# Nanobody against a DUF7716 domain-containing protein: what each mutation did

The target is a DUF7716 domain-containing protein from *Sorangium cellulosum*, and the sequence below may be only one domain of it. The binder is a nanobody of 115 residues, numbered here straight along the chain rather than by an antibody scheme.

Target sequence: MAKLLDLITNIDQLDREDVICAKPEWHPDSEARVFRLTEDCRVPDEATSLGYKYFLEVDIIRQVLEEFRSRPDASINEKCERIIHYATYDA

Starting binder: QVQLQESGGGLVQAGGSLRLSCAASGSISGVLAMTWYRQAPGKQREWVATMNYRGTIKYASSVEGRFTLSRDNAKNTVYLQMNSLKPEDTAVYYCNLPDRRGDYWGQGTQVTVSS

This is the structural model for those sequences.
Amino acid sequence: MAKLLDLITNIDQLDREDVICAKPEWHPDSEARVFRLTEDCRVPDEATSLGYKYFLEVDIIRQVLEEFRSRPDASINEKCERIIHYATYDA
Amino acid sequence: QVQLQESGGGLVQAGGSLRLSCAASGSISGVLAMTWYRQAPGKQREWVATMNYRGTIKYASSVEGRFTLSRDNAKNTVYLQMNSLKPEDTAVYYCNLPDRRGDYWGQGTQVTVSS
């Protein structure tokens, strides 16, 4: 079972067309998985039936992580918490 | 919150054309796509066409080549140009905006294609 932290750590290995879904309540150790959206841009029934909720698009996570270019020493946990904050509050 | 208003439906003869509009009000920053569905009486709702947030457009096979989706970014409005209409296209057409946390739906606009 992948954790949200692990997927974010390896975000550059994921397909930019994919999305991450994670089981709430969201924290770095939340169970998370990669899905491809349906043609009408919906989470597949497979994901919702297993309790996953839409978290963020892979390319949006990469875009938010660009904030850390000026902070190369930021920890992966700090990056993950920033991403979770973004997903939770839609900031 | 987002509110959707469809317009442009009506009665048209087979072979004719209609242009549907879906205007969105409110913030669409979390919206994943703008999508059209249709539902004929006694049938399940059918996906018609989607434009995702990147601008990629996909069509159901039953309408591809006859329907064209486009967008006016200044107006937050999506258009469905429907050409070569057939009686089988008769339905209520619904605009839908899937969001990360839920869905927004319009009330629908009736399209009736007569023989």

The structures and the binding outcomes on this page were all computed, none was measured, and any of them could be wrong.

The site on the target is mixed in character. A strand supplies Y54, F55, L56 and E57, followed by D59 and I60 at the start of a helix. Loops add R16, E17, L37, E39, D40, C41 and R42, and the chain's end adds Y86 to A91. Acidic residues are plentiful, with R16 and R42 as the basic exceptions, and Y54 and L56 offer nonpolar surface.

In the starting model, binder L32 (CDR1) sat against target Y54 and binder A33 against C41. In CDR2, T50 lay against D40, Y53 reached E57 and D59, and R54 paired with E17 and D59. In CDR3, N96 hydrogen-bonded to R42, R100 paired with E57, and D103 paired with R42. Framework residues Y37 and W47 covered D40, with W47 also touching E39.

Each step below was tried on the running best at that point, beginning with the starting binder.

## 1. V31L

V31L in the binder: likely a poorer binder than the running best. Residue 31 is in CDR1, and neither the valine nor the leucine kept a steady contact with the target. The changes were next door and beyond: binder L32 lost its packing on target Y54, and R100 lost L56, while T50 gained a hydrogen bond to the backbone of E39. Those losses fit the result, but how a slightly larger side chain at 31 would cause them is not clear. The starting binder stayed the running best.

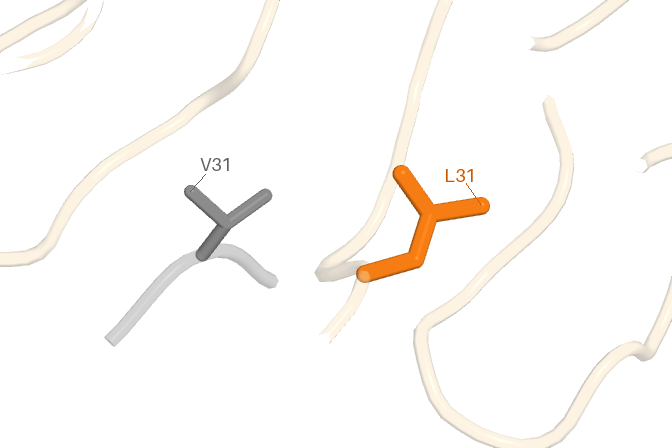
V31L in the binder, old side chain gray and new one orange, with the old binder laid onto the new pose; no target residue (blue in these close-ups) is near enough to be drawn. Throughout, dashed lines are the polar contacts of just the one model drawn; a bond that most other predictions lack is treated as absent in the text.

## 2. Y53P

It seems that the Y53P variant binds the target far less strongly than the running best, as predicted. Y53, in CDR2, had packed on target E57 and hydrogen-bonded to D59. The model could not place P53 with any certainty, so there are no new contacts to read. A likely reason is that proline has neither the aromatic ring nor the hydroxyl that tyrosine brought to these two acids. The mutation was dropped.

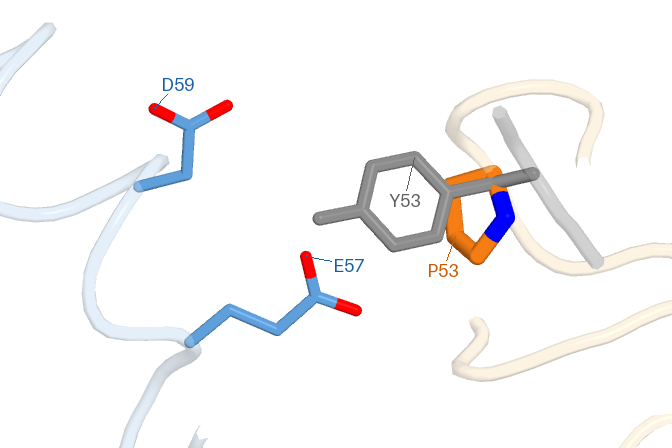
Y53P in the binder, with target residues E57 and D59.

## 3. L32T

Per the run, L32T appears to compromise binding. In CDR1, L32 had rested on the ring of target Y54; T32 held no steady contact, and binder R100 also let go of L56. Threonine is smaller and more polar than leucine, which probably left Y54 without a nonpolar partner. The starting binder was kept.

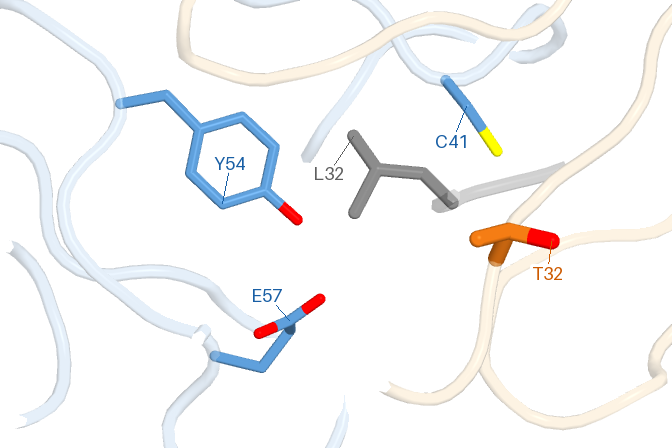
L32T in the binder, with target residues C41, Y54 and E57.

## 4. A33G/Y53R

The binder bearing A33G/Y53R outperformed the running best in predicted binding. In CDR1, A33 had packed on target C41, and G33 hardly met it. In CDR2, Y53 had touched E57 and hydrogen-bonded to D59; R53 packed on E57 and I60 and formed salt bridges with both E57 and D59.

Elsewhere, binder R54 gained a salt bridge with E57, while R100 lost its own. A positive charge between two acids is the plausible gain, but the mutations came together, so the share owed to each is unknown. This double mutant became the running best.

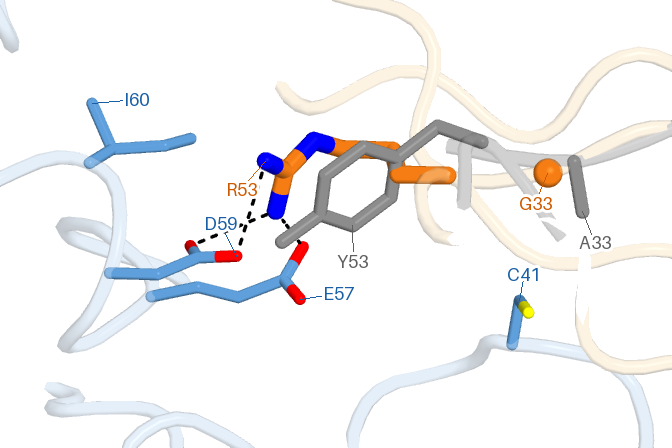
A33G/Y53R in the binder, with target residues C41, E57, D59 and I60.

## 5. P98L

P98L in the binder: likely a better binder than the running best. P98, in CDR3, had packed on target C41, whereas L98 packed on the neighboring R42. Two contacts were lost elsewhere, W47 with D40 and T50 with C41, so the gain was not a matter of adding contacts. Leucine's side chain is more flexible than proline's ring, which may have let it settle along R42. P98L was carried forward.

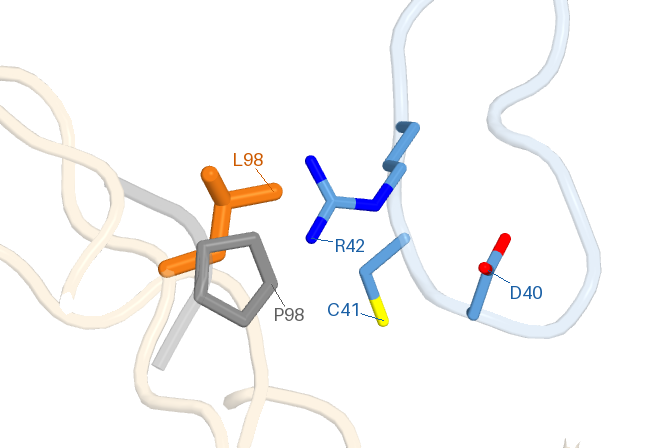
P98L in the binder, with target residues D40, C41 and R42.

## 6. L32Q

It seems that the L32Q variant binds the target less strongly than the running best, by prediction. Q32 still packed on target Y54, as L32 had, and its side chain added a hydrogen bond to the backbone of C41. Around it, binder R53 exchanged its salt bridge with D59 for one with D90, and R54 lost its salt bridge with E57. The new hydrogen bond evidently did not make up for the change. One likely cost is placing a polar amide where a nonpolar side chain had met an aromatic ring. The running best was unchanged.

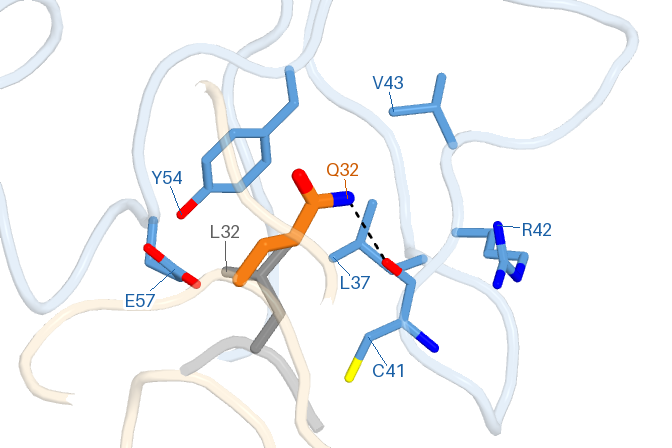
L32Q in the binder, with target residues L37, C41, R42, V43, Y54 and E57.

## 7. T50I

Per the run, T50I appears to compromise binding severely. T50 opens CDR2 and had packed on target D40. The model gave no reliable placement for I50, so its contacts cannot be compared. Isoleucine lacks threonine's hydroxyl and is fully nonpolar, probably a poor neighbor for a charged aspartate. T50 was retained.

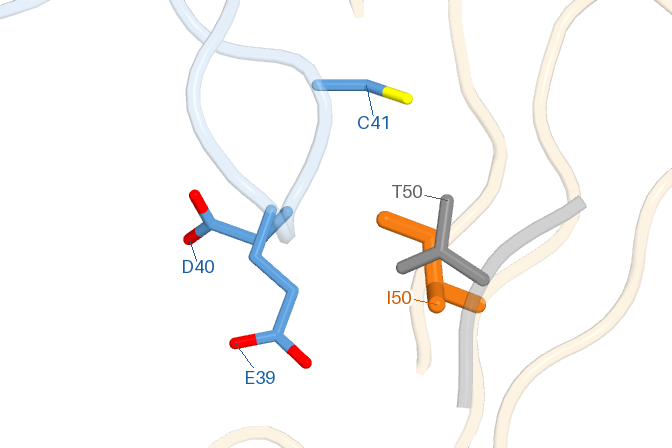
T50I in the binder, with target residues E39, D40 and C41.

## 8. N52M/R54H

The binder bearing N52M/R54H underperformed the running best by a wide predicted margin. Both residues are in CDR2. N52 had made only slight contact with target C41, and M52 packed on it more fully. R54 had packed on E17 and formed salt bridges with E57 and D59, despite lying near the like-charged R16; H54 kept none of that and packed on I60 instead. Binder R53 also lost its salt bridge with D59.

The lost charge pairs are the likeliest cause, though the two mutations were not tested apart. Neither was kept.

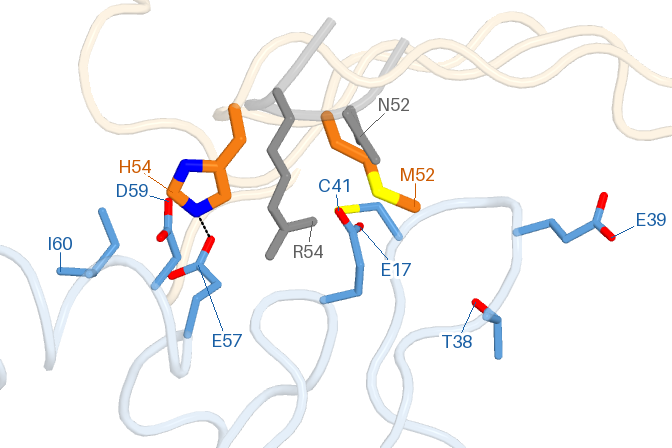
N52M/R54H in the binder, with target residues E17, T38, E39, C41, E57, D59 and I60.

## 9. R53P

R53P in the binder: likely a far poorer binder than the running best. R53 had packed on target E57 and I60 and paired with E57 and D59. P53 only grazed E57. Binder R100 shifted too, losing its salt bridge with D90 while gaining a hydrogen bond to the backbone of F55. Proline carries no charge, so it could not replace arginine's pairing with the acids. R53 stayed.

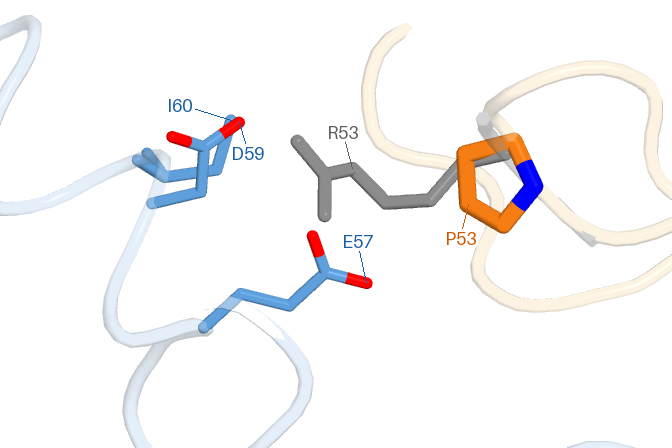
R53P in the binder, with target residues E57, D59 and I60.

## 10. R101D

It seems that the R101D variant binds the target less strongly than the running best, again as a prediction. In CDR3, R101 had formed a salt bridge with target D90, near the end of the target chain. D101 made no steady contact. The swap reverses the charge, and two aspartates would be expected to repel each other. Binder R53 also lost its salt bridge with D59. The running best did not change.

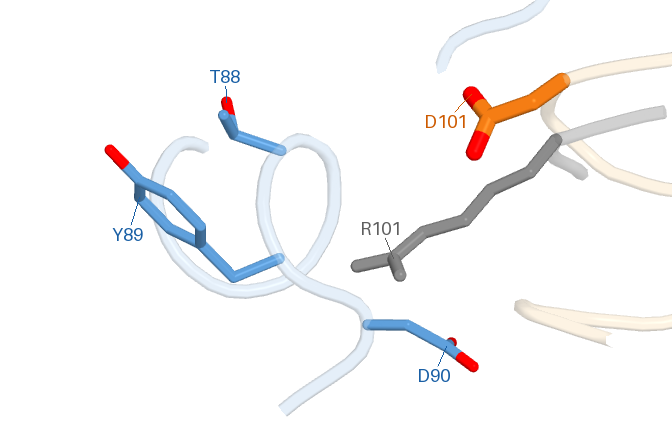
R101D in the binder, with target residues T88, Y89 and D90.

## 11. T50L/D103Y

Per the run, T50L/D103Y appears to compromise binding severely. T50 had packed on target D40, and D103, in CDR3, had formed a salt bridge with R42. Neither L50 nor Y103 was placed with certainty. Tyrosine cannot replace aspartate's negative charge opposite R42, and leucine is as nonpolar beside D40 as isoleucine was. Either change could be to blame, and nothing here separates them. Both were dropped.

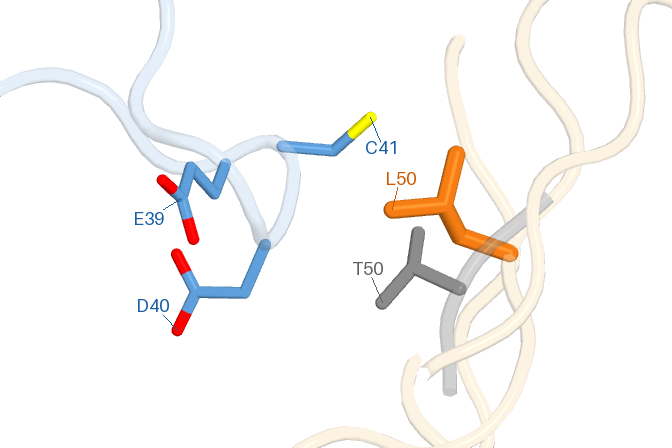
T50L in the binder, with target residues E39, D40 and C41.

## 12. L98W

The binder bearing L98W underperformed the running best by a wide predicted margin. W98 still packed on target R42, as L98 had, but the whole pose shifted. Binder R53 lost its packing on E57 and its salt bridges with E57 and D59, gaining one with D90. Tryptophan is much bulkier than leucine, and making room for it may have cost those charge pairs. L98 was kept.

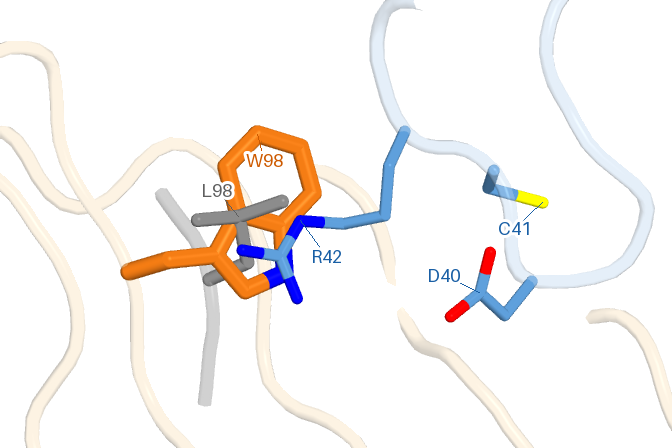
L98W in the binder, with target residues D40, C41 and R42.

## 13. R100Y

R100Y in the binder: likely a far poorer binder than the running best. In CDR3, R100 had packed on target Y54 and D90 and formed a salt bridge with D90. Y100 preserved the packing on both but not the salt bridge, since tyrosine has no positive charge to offer. That loss is the probable reason, although binder R53 also gave up its packing on E57. R100 was retained.

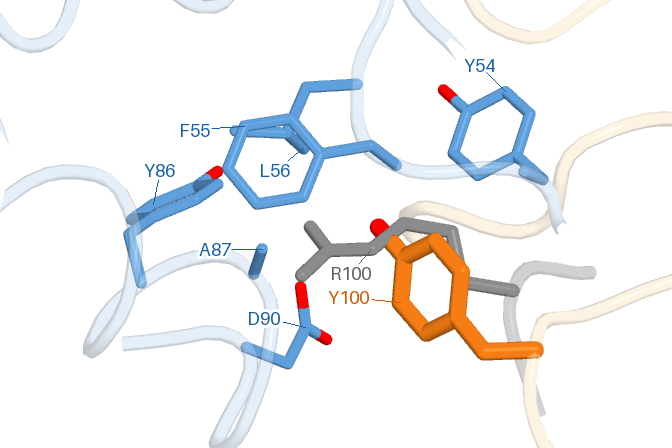
R100Y in the binder, with target residues Y54, F55, L56, Y86, A87 and D90.

## 14. V31L

It seems that the V31L variant binds the target more strongly than the running best, at least as predicted. This is the CDR1 mutation from step 1, now on a binder that also carried A33G, Y53R and P98L. As before, residue 31 had no steady target contact with either side chain, and this time no contact changed elsewhere. The contacts therefore do not explain the gain, nor why the outcome differed from step 1. V31L was carried forward.

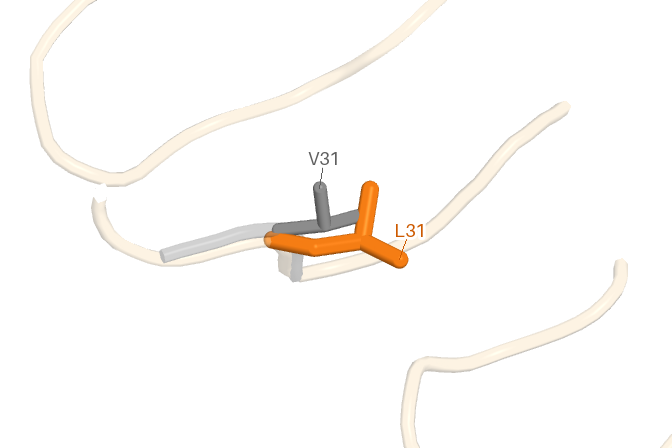
V31L in the binder; no target residue is near enough to be drawn.

## 15. L32I

Per the run, L32I appears to boost binding. I32 packed on target Y54 just as L32 had. Nearby, binder W47 regained packing on D40, and T50 regained C41. Isoleucine is as nonpolar as leucine but differently branched, so it could keep the contact with Y54 while its neighbors settled closer. L32I joined the running best.

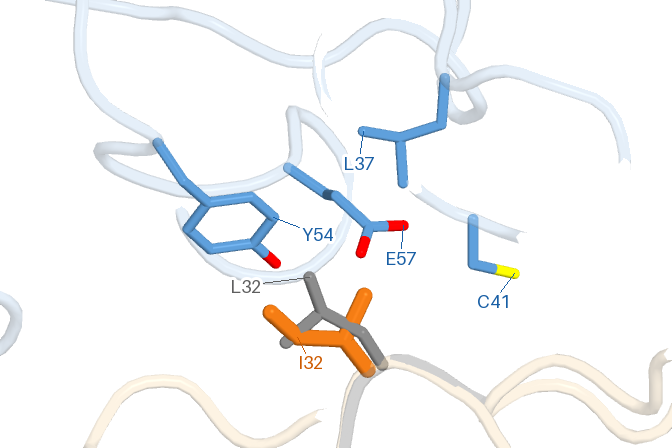
L32I in the binder, with target residues L37, C41, Y54 and E57.

## 16. R101H

The binder bearing R101H performed like the running best in predicted binding. In this model, R101 made a side-chain hydrogen bond to the backbone of target Y89. H101 instead hydrogen-bonded to D90 and packed on it, while binder R100 lost a hydrogen bond to the backbone of A87. One polar contact seems to have stood in for another. With no clear gain, R101 was kept.

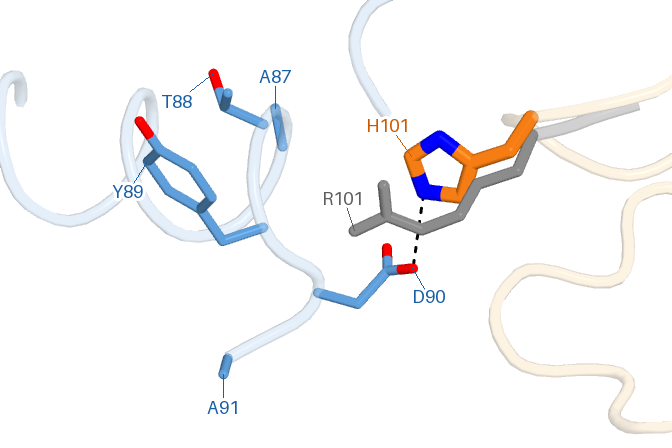
R101H in the binder, with target residues A87, T88, Y89, D90 and A91.

## 17. N96W/L98W

N96W/L98W in the binder: likely a far poorer binder than the running best. Both residues are in CDR3. N96 had hydrogen-bonded to target R42, and W96 only packed on it. W98 spread over L37, C41, R42, V43 and Y54, far more than L98 had touched. Even so, binder D103 lost its salt bridge with R42. Bulk appears to have been bought at the expense of polar pairing, though the pair cannot be split. The running best stood.

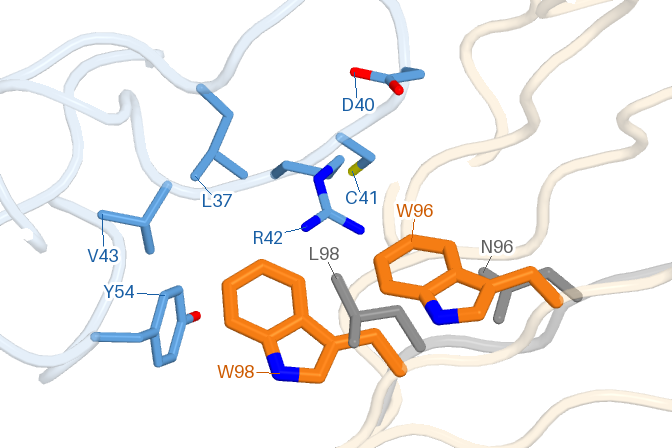
N96W/L98W in the binder, with target residues L37, D40, C41, R42, V43 and Y54.

## The overall best

The best design was the one reached at step 15. It carries V31L, L32I, A33G, Y53R and P98L, and is predicted to bind far better than the starting binder.

Final binder: QVQLQESGGGLVQAGGSLRLSCAASGSISGLIGMTWYRQAPGKQREWVATMNRRGTIKYASSVEGRFTLSRDNAKNTVYLQMNSLKPEDTAVYYCNLLDRRGDYWGQGTQVTVSS

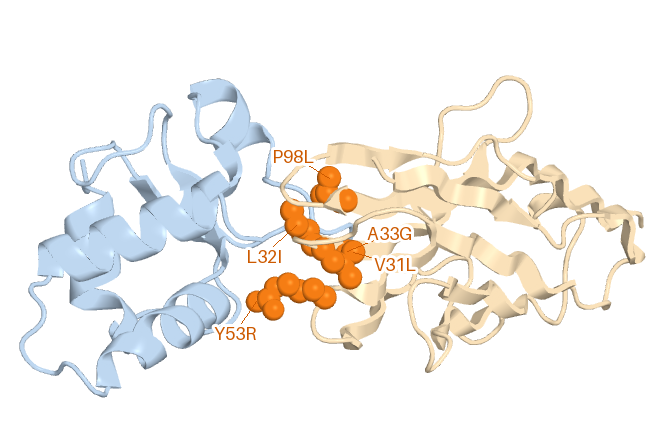
The whole final complex, target pale blue and binder pale orange, with the side chains that differ from the start as orange spheres.

## What this target wants from a binder

The predictions favor positive charge against the target's acids. Position 53 did best as arginine, facing E57 and D59, and proline failed there twice. R54 serves the same acids plus E17, and losing it coincided with a large drop, though N52M came along with it. R100 should stay arginine, since tyrosine kept its packing and still fared far worse. Position 101 tolerated histidine but not aspartate.

Position 32 calls for a nonpolar side chain against Y54: isoleucine and leucine served, with isoleucine ahead, while threonine and glutamine did worse. Position 98 favors leucine over both proline and tryptophan; more surface contact there did not mean better predicted binding. Position 50 is best left as threonine beside D40, since isoleucine failed alone and leucine failed alongside D103Y.

R42 is the exception to the acidic pattern. N96 and D103 both meet it, and replacing either coincided with a large loss, but only ever together with a second mutation. Leucine at 31 depended on the rest of the binder, and glycine at 33 was never tested alone, so neither makes a firm rule.